Researcher: How does an antibody grip a surface that mixes acidic side chains, hydrophobic patches and a glycine-rich loop offering little but backbone? The site belongs to an SMI1/KNR4 family protein from Bacteroidota.

Target: MEIPTDLRILYKWKNGQNMNCYDSFVNNSMFIPLNQALFDASELNMMIGTDFEIENWWNKNWIPIFQNGGGDSICYDVKGIFTGQKNQLIEFWHADNDRNIISGSLESFLTKLIDFDETKDNIDFDEFFRIRNIDGYPKRFIVE

Starting Fv: VH: EVQLVESGGGLVQPGGSLRLSCAASGFESNYANSHWVRQAPGKGLEWVASIIVSRSRTSYADSVKGRFTISADTSKNTAYLQMNSLRAEDTAVYYCARYYQLNFFYWGQGTLVTVSS VL: DIQMTQSPSSLSASVGDRVTITCRASQSISIFVAWYQQKPGKAPKLLIYSNRKLESGVPSRFSGSRSGTDFTLTISSLQPEDFATYYCQQLFRRKMTFGQGTKVEIK

Modelled complex:
């Protein structure tokens, strides 16, 4: 898998965080070191068509860059499933079939995350997030 | 200083009701994404109920479905377990656990529920 | 519902022993298994999540592994503080389930 430029820039800035930190800037999800995220993706890829019988329960083009400790992720979606928007961010819920697109880009997502942290006001909380909706998001999909 | 504190346990007769609370402190999130797990004296762990507030989802073990209701008040950072039609087999220490979705990272101290005539 | 059949129910071991505890899932559950340690009168403590990932502060003598639907917790060299009851838990479905527990006792 080729690593897109914006993702490489993020990981040059910081290669993940301590796995015990629940108070990350990303909705109690930890920012995962790139090598670990790619290893986790390769492990899930082997489950496509076996443990994961539903089409696109997991997808080989997803990189789980933010993870909770329970097996769920915010994934960088290199190919832009459902929408055609390459490098969008998609939720992976390991026990549920929701696959919502939460941002069209890493830049938009991080910008809103920074803005949320600075205001700390009332927000529409959606799924992984304590941040305000990005304009036009989330885009809701399910797999079945 | 993350802390979960259960309360509301006690002695109740069969057919009675109790309401357990799980108050969270030290979390910066105001949503109450909570799980209840119980343990009968000398027995193993049994999952009871879960609430994922951000997804408006509740789940129950078959042994309690229809009798127990899990809820949350995010303004108080507190989850609740309403237990109705209690039976002797519901006697247990009830733990709350809090983590994002179905994983357990933080556990309370437990609160004892005794159902006995 | 997914059953987690944990074995053995108890075992006796000496400090320094290698200990293995097994859970078998009744169906495919991917890597979505956690392992807990519980001491008398205390709440359970998470040891391992996602099959193989150690929780922070958990000693490296603990490890988790998977072979199909068989999941194994290994303690490579048992220490005095490891005498406890251990539980596996599946998190593949929202109706999660625990194994029956394994009590590890001093020989």
């Amino acid at each position: 898998m080729e690593i897109p430029t914006d993702l490489r820039i993020l990981y040059k800035w910081k290669n993940g965080q301590n796995m015990n930190c629940y108070d990350s800037f990303v909705n109690n999800s930890m920012f995962i070191p790139l090598n670990q995220a790619l290893f986790d993706a390769s492990e899930l890829n082997m489950m496509i068509g076996t443990d994961f019988e539903i089409e696109n329960w997991w997808n080989k083009n997803w990189i789980p860059i933010f993870q909770n400790g329970g097996g769920d992720s915010i994934c960088y979606d290199v190919k832009g499933i459902f929408t055609g928007q390459k490098n969008q961010l998609i939720e992976f819920w390991h026990a549920d079939n929701d696959r919502n697109i939460i941002s069209g880009s890493l830049e938009s997502f991080l910008t809103k995350l920074i803005d949320f942290d600075e205001t700390k006001d009332n927000i529409d909380f959606d799924e992984f997030f304590r941040i305000r909706n990005i304009d036009g998001y989330p885009k809701r999909f399910i797999v079945e | 200083e993350v802390q979960l504190v259960e309360s509301g346990g006690g002695l109740v007769q069969p057919g009675g009701s109790l309401r357990l609370s799980c108050a969270a402190s030290g979390f910066e999130s105001n949503y109450a994404n909570s799980h209840w797990v119980r343990q009968a004296p000398g027995k193993g762990l049994e999952w009871v109920a879960s609430i994922i507030v951000s997804r408006s989802r509740t789940s129950y073990a078959d042994s309690v479905k229809g009798r127990f209701t899990i809820s949350a008040d995010t303004s108080k950072n507190t989850a609740y377990l309403q237990m109705n039609s209690l039976r002797a087999e519901d006697t247990a220490v009830y733990y709350c656990a809090r983590y994002y979705q179905l994983n357990f990272f933080y556990w309370g101290q437990g609160t004892l529920v005794t159902v006995s005539s | 519902d997914i059953q987690m059949t944990q074995s053995p129910s108890s075992l006796s071991a000496s400090v320094g022993d290698r200990v293995t505890i097994t859970c078998r899932a009744s169906q495919s559950i991917s890597i979505f298994v956690a392992w807990y340690q519980q001491k008398p009168g205390k709440a359970p403590k998470l040891l391992i999540y996602s099959n193989r990932k150690l929780e922070s502060g958990v000693p490296s003598r603990f490890s988790g592994s998977r072979s199909g639907t068989d999941f194994t917790l290994t303690i490579s060299s048992l220490q005095p503080e490891d005498f406890a009851t251990y539980y596996c838990q599946q998190l593949f479905r929202r109706k999660m389930t625990f194994g029956q527990g394994t009590k590890v006792e001093i020989k």

Modeller: Every structure and outcome here is computed, with no experimental confirmation. Numbering is sequential along each chain. Antibody residues are marked heavy or light; all others are the target's. Each mutant is compared with the parent, the best design so far.

Researcher: Does heavy R55K+Y100L make a better or worse binder?

Modeller: Neither; predicted binding stays comparable, so the parent stands. The pose shifts, but heavy Lys55 in CDR-H2 keeps the salt bridges to Asp96 and Asp98, suggesting either cation serves. In CDR-H3, heavy Leu100 gives up tyrosine's contact with Asn68.

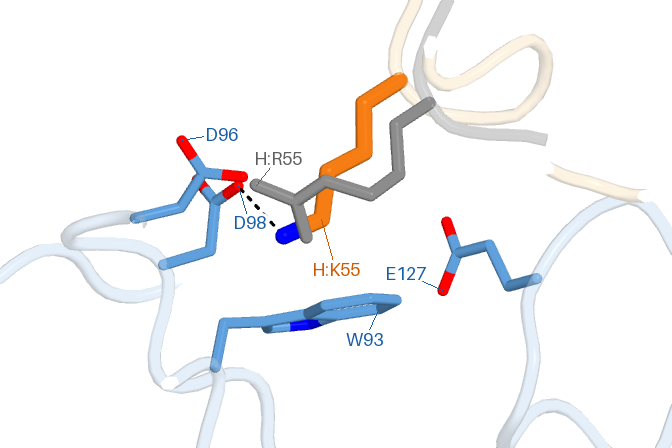
Heavy R55K near Trp93, Asp96 and Asp98, with the old side chain gray, the new orange and target residues blue. Each close-up shows one of several predicted models, with close polar atoms joined by dashes; some don't hold up in repeat predictions, and the text doesn't count them.

Researcher: Estimate whether light I29K+Y49L improves, impairs or maintains binding.

Modeller: It likely impairs binding severely, leaving no reliable pose. In the parent, light Ile29 grazes Asp51 and light Tyr49, in the framework, rests against Gly69. Lysine may disturb CDR-L1, or leucine may fit the flat backbone poorly.

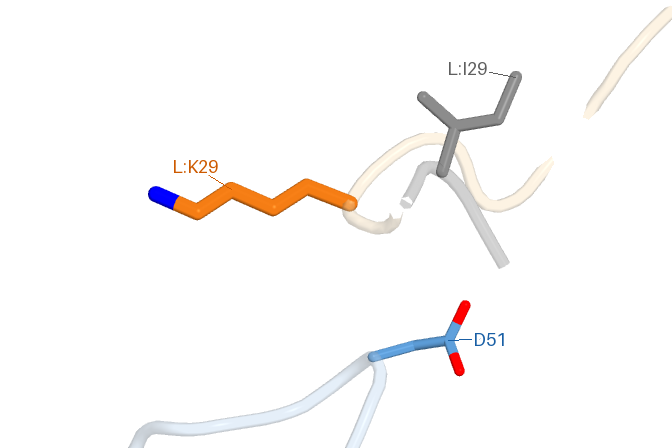
Light I29K overlaid on the parent's pose near Asp51.

Researcher: How does heavy Y31F with light S30D affect recognition?

Modeller: Predicted recognition suffers greatly, with no dependable placement. In the parent, heavy Tyr31 contacts Phe125, while light Ser30 nestles against Met47, Asp51 and Phe52. Aspartate beside Asp51 could be repelled, though neither replacement is isolated.

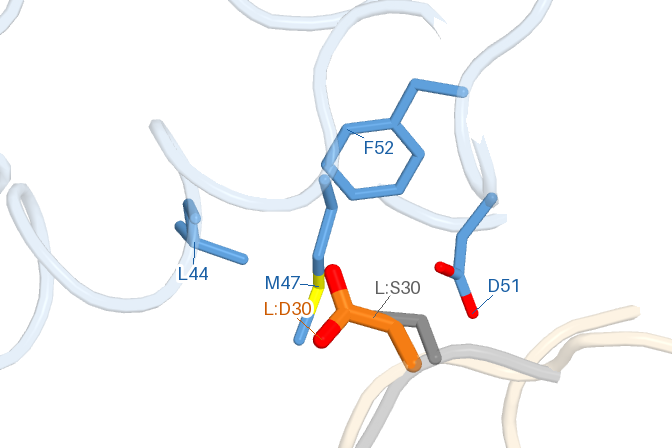
Light S30D overlaid on the parent's pose near Met47, Asp51 and Phe52.

Researcher: Is heavy Y99F with light I31M a better or worse binder?

Modeller: Far worse in the prediction, and its pose is uncertain. The parent's heavy Tyr99 hydrogen-bonds to Gly69's backbone, which phenylalanine's side chain cannot do. Flexible methionine might also unsettle light Ile31's fit against Glu43 and Met47.

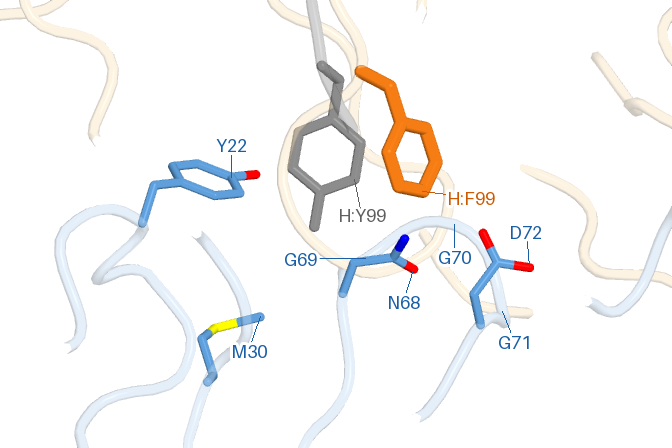
Heavy Y99F overlaid on the parent's pose near Gly69 and Gly70.

Researcher: What is your estimate for heavy S54K with light F32H?

Modeller: It likely impairs binding greatly; no convincing complex emerges. The parent's heavy Ser54 hydrogen-bonds to Glu127's backbone, and light Phe32 lies against Phe52, Gly71 and His94. Lysine may crowd the first site, or histidine may be too polar for the second.

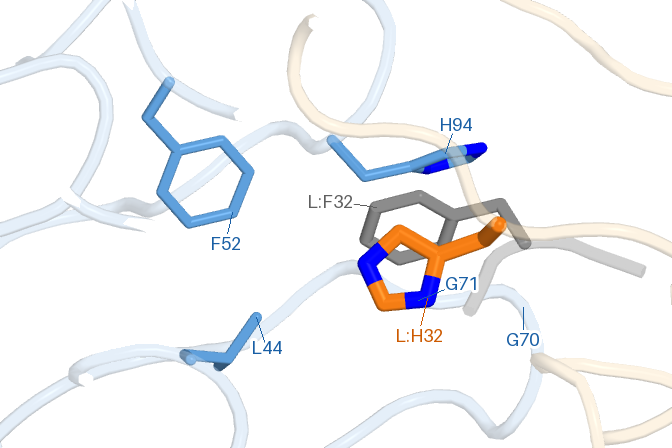
Light F32H near Phe52, Gly71 and His94.

Researcher: What happens to recognition with heavy E28S+Y100P?

Modeller: Predicted recognition improves, making this the parent. Heavy Glu28 in CDR-H1 only brushes Asp23 and Arg130, whereas serine forms a backbone hydrogen bond to Arg130. Heavy Pro100 loses the Asn68 contact. Removing charge near Asp23 or stiffening CDR-H3 might help.

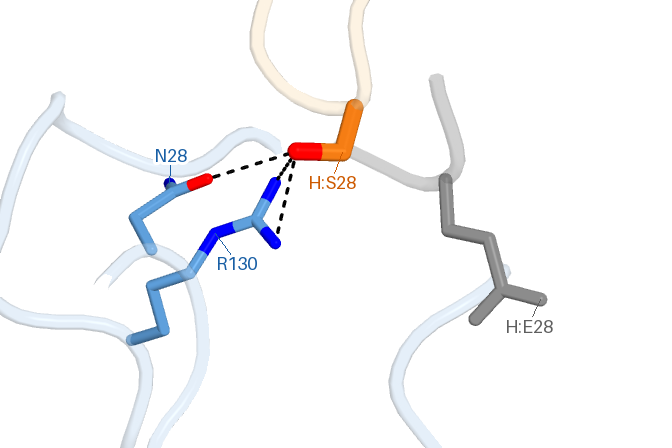
Heavy E28S near Asn28 and Arg130.

Researcher: Does heavy S28T with light K53R bind better or worse?

Modeller: Worse, by prediction. Heavy Thr28 loses the Arg130 bond and merely skims Asp23 and Ser24. Light Arg53 preserves lysine's links to Asp40 and Gln67, so the contacts point tentatively toward threonine.

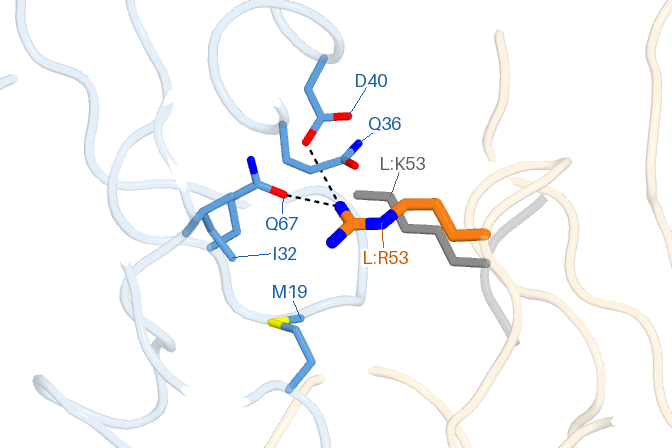
Light K53R near Asp40 and Gln67.

Researcher: Estimate the effect of heavy S29L with light S30I.

Modeller: It likely impairs binding sharply, with no trustworthy pose. The parent's heavy Ser29 grazes Asn28 and Arg130, while light Ser30 sits close enough to bond to Asp51 through its backbone. Bulkier side chains may not fit.

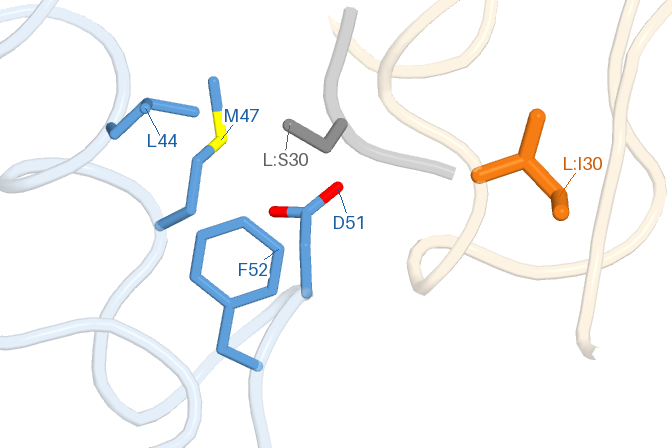
Light S30I overlaid on the parent's pose near Met47, Asp51 and Phe52.

Researcher: How does recognition respond to heavy L102Y with light S28V?

Modeller: It is predicted to suffer. Heavy Leu102 contacts Asn28, but tyrosine finds no stable partner. Light Val28 still meets Asp51, while light Ser30 loses Phe52. Looser packing in both chains may be responsible.

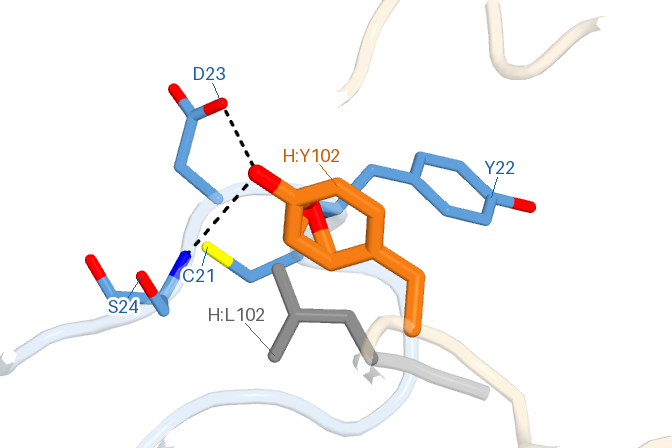
Heavy L102Y near Tyr22 and Asp23, with the parent overlaid on the mutant's pose.

Researcher: Does light L91I+F92L make a better or worse binder?

Modeller: A worse one, as modelled. In CDR-L3, light Ile91 retains the backbone bond to His94, but light Leu92 loses phenylalanine's packing against Phe52. Asp51 also trades its hydrogen bond with light Ser30 for one with light Ser28. The aromatic contact may matter.

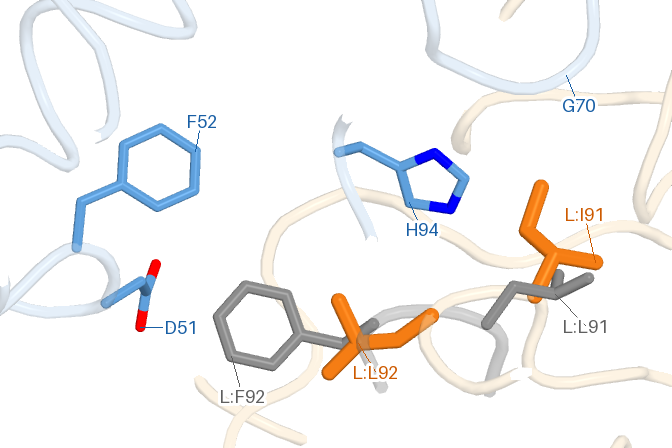
Light L91I+F92L near Asp51, Phe52 and His94.

Researcher: Does heavy Q101G with light F32Y improve, impair or maintain binding?

Modeller: It likely improves binding, and both replacements carry forward. Heavy Gln101 scarcely reaches Asn28, whereas glycine bonds to it backbone to backbone, perhaps through greater conformational freedom. Light Tyr32 keeps the ring's contacts with Phe52, Gly71 and His94. Either could contribute.

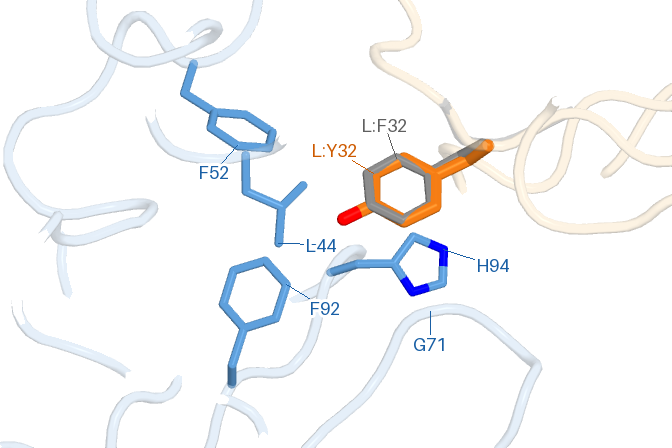
Light F32Y near Phe52, Gly71 and His94.

Researcher: What does heavy L102R with light S50A do to recognition?

Modeller: Modelled recognition suffers. Heavy Arg102 keeps leucine's current contact with Met30 and adds a backbone bond to Asn68, while light Ala50 loses serine's faint touch on Gly69. The pose shifts, possibly offsetting the added bond.

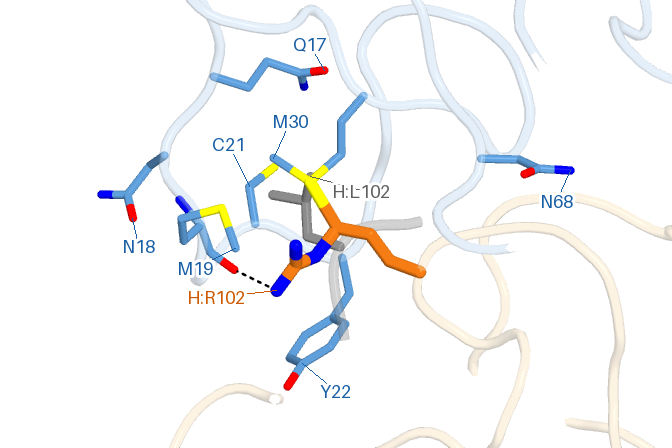
Heavy L102R near Met30 and Asn68.

Researcher: Is light Y32F+K53N better or worse?

Modeller: Predicted binding is far worse. Light Phe32 keeps the ring's partners, but light Asn53 exchanges the Asp40 salt bridge for a hydrogen bond to Gln36, and light Ile31 loses Glu43. Losing charge beside this acidic helix is a plausible cause, though the hydroxyl may also matter.

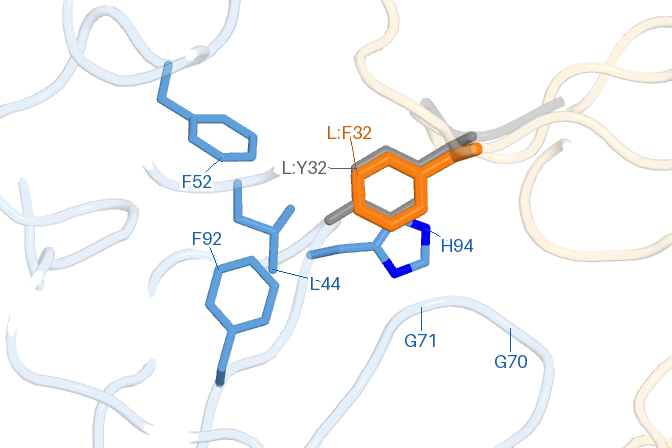
Light Y32F near Phe52, Gly71 and His94.

Researcher: Estimate how heavy R57G+P100L affects binding.

Modeller: It likely impairs binding severely. Heavy Gly57 forfeits salt bridges to Asp96 and Asp98. Heavy Leu100 reaches Tyr22, where proline only grazes Asn28, and other heavy-chain contacts appear, but these seemingly cannot make up for the charge pairing.

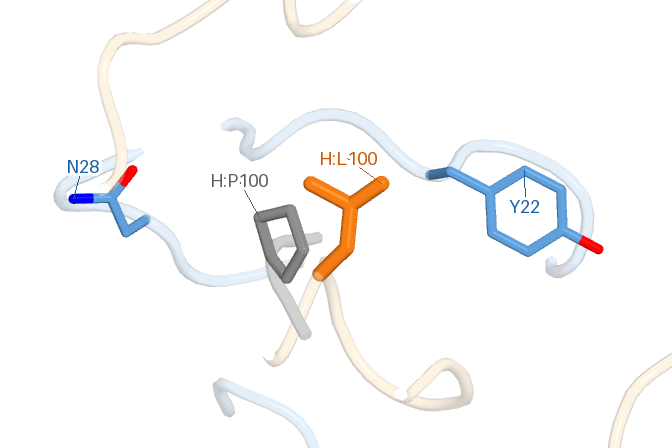
Heavy P100L near Tyr22 and Asn28.

Researcher: How does heavy G101N+L102K change recognition?

Modeller: Recognition is expected to suffer. Heavy Asn101 swaps the Asn28 backbone bond for bonds to Tyr22 and Ser24. Heavy Lys102 retains Met30 and bonds to Asn68's backbone. Despite the extra bonds, the parent's loop shape may fit better.

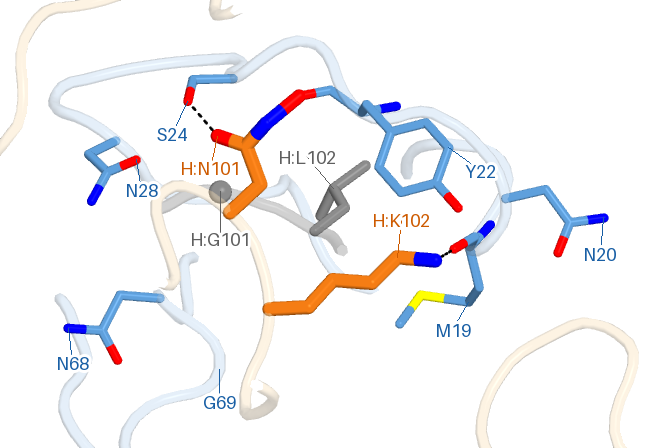
Heavy G101N+L102K near Tyr22, Ser24, Asn28 and Asn68, with the parent overlaid on the mutant's pose.

Researcher: Does heavy S28Q+V53I bind better or worse?

Modeller: Neither; computed binding is comparable, and the parent stays. Heavy Gln28 brushes Asp23 instead of Ser24, and heavy Ile53 loses a marginal Asp126 contact. Both seem peripheral here, although some light-chain packing against Asp51 and Phe52 also disappears.

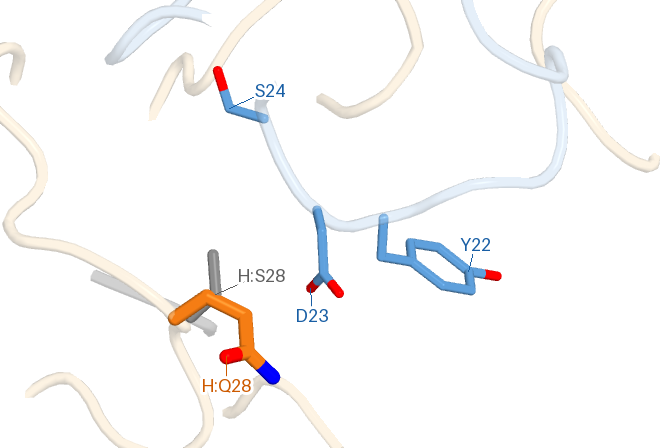
Heavy S28Q near Asp23 and Ser24.

Researcher: Does heavy A32Y+Y99H improve, impair or maintain binding?

Modeller: It likely improves binding and becomes the parent. Heavy Ala32 hardly reaches Asn28, whereas tyrosine packs against and hydrogen-bonds to Asp23. Heavy Tyr99 by now only skims Asn68 and Gly70; histidine bonds to Asn68's backbone and rests on Gly69. Either polar ring could explain the gain.

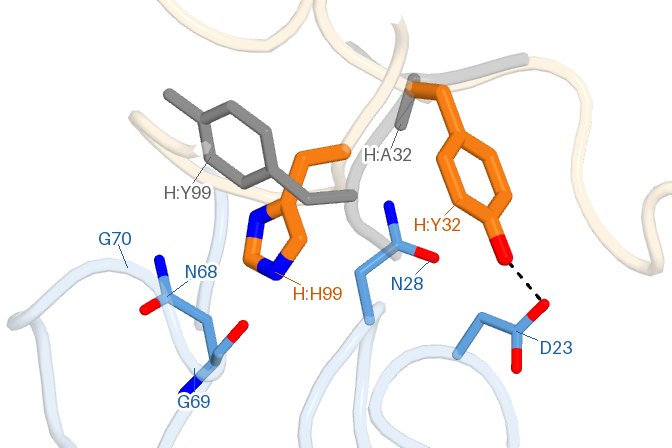
Heavy A32Y+Y99H near Asp23, Asn68 and Gly69.

Researcher: Which design is best overall?

Modeller: The one carrying heavy E28S+A32Y+Y99H+Y100P+Q101G and light F32Y. It is predicted to bind far better than the start, with moderate confidence in its interface.

Final Fv: VH: EVQLVESGGGLVQPGGSLRLSCAASGFSSNYYNSHWVRQAPGKGLEWVASIIVSRSRTSYADSVKGRFTISADTSKNTAYLQMNSLRAEDTAVYYCARHPGLNFFYWGQGTLVTVSS VL: DIQMTQSPSSLSASVGDRVTITCRASQSISIYVAWYQQKPGKAPKLLIYSNRKLESGVPSRFSGSRSGTDFTLTISSLQPEDFATYYCQQLFRRKMTFGQGTKVEIK

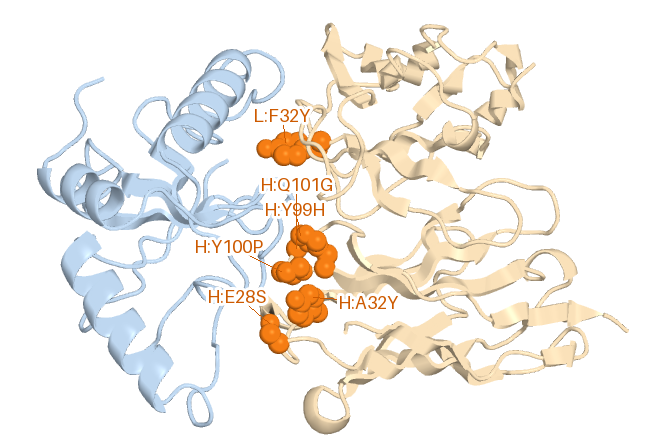
The final complex, with the target pale blue, the binder pale orange and changed side chains as orange spheres.

Researcher: What does this target want from a binder?

Modeller: The predictions favor cations facing its acids: heavy Arg55, heavy Arg57 and light Arg94 at the Asp96/Asp98 loop, light Arg52 at Glu43, light Lys53 at Asp40, and light Arg66 at Asp51. Around Phe52, they favor small light Ser30 and aromatic light Tyr32. Polar groups suit the other loops, with heavy Tyr32 meeting Asp23, and heavy His99 and heavy Asn103 bonding to the backbone of Asn68 and Gly69.

Paired replacements leave individual effects uncertain, but the predictions favor keeping heavy Pro100, heavy Gly101, heavy Leu102 and light Phe92. They argue against acid or bulk at light position 30, and against removing the charge at heavy 57 or light 53.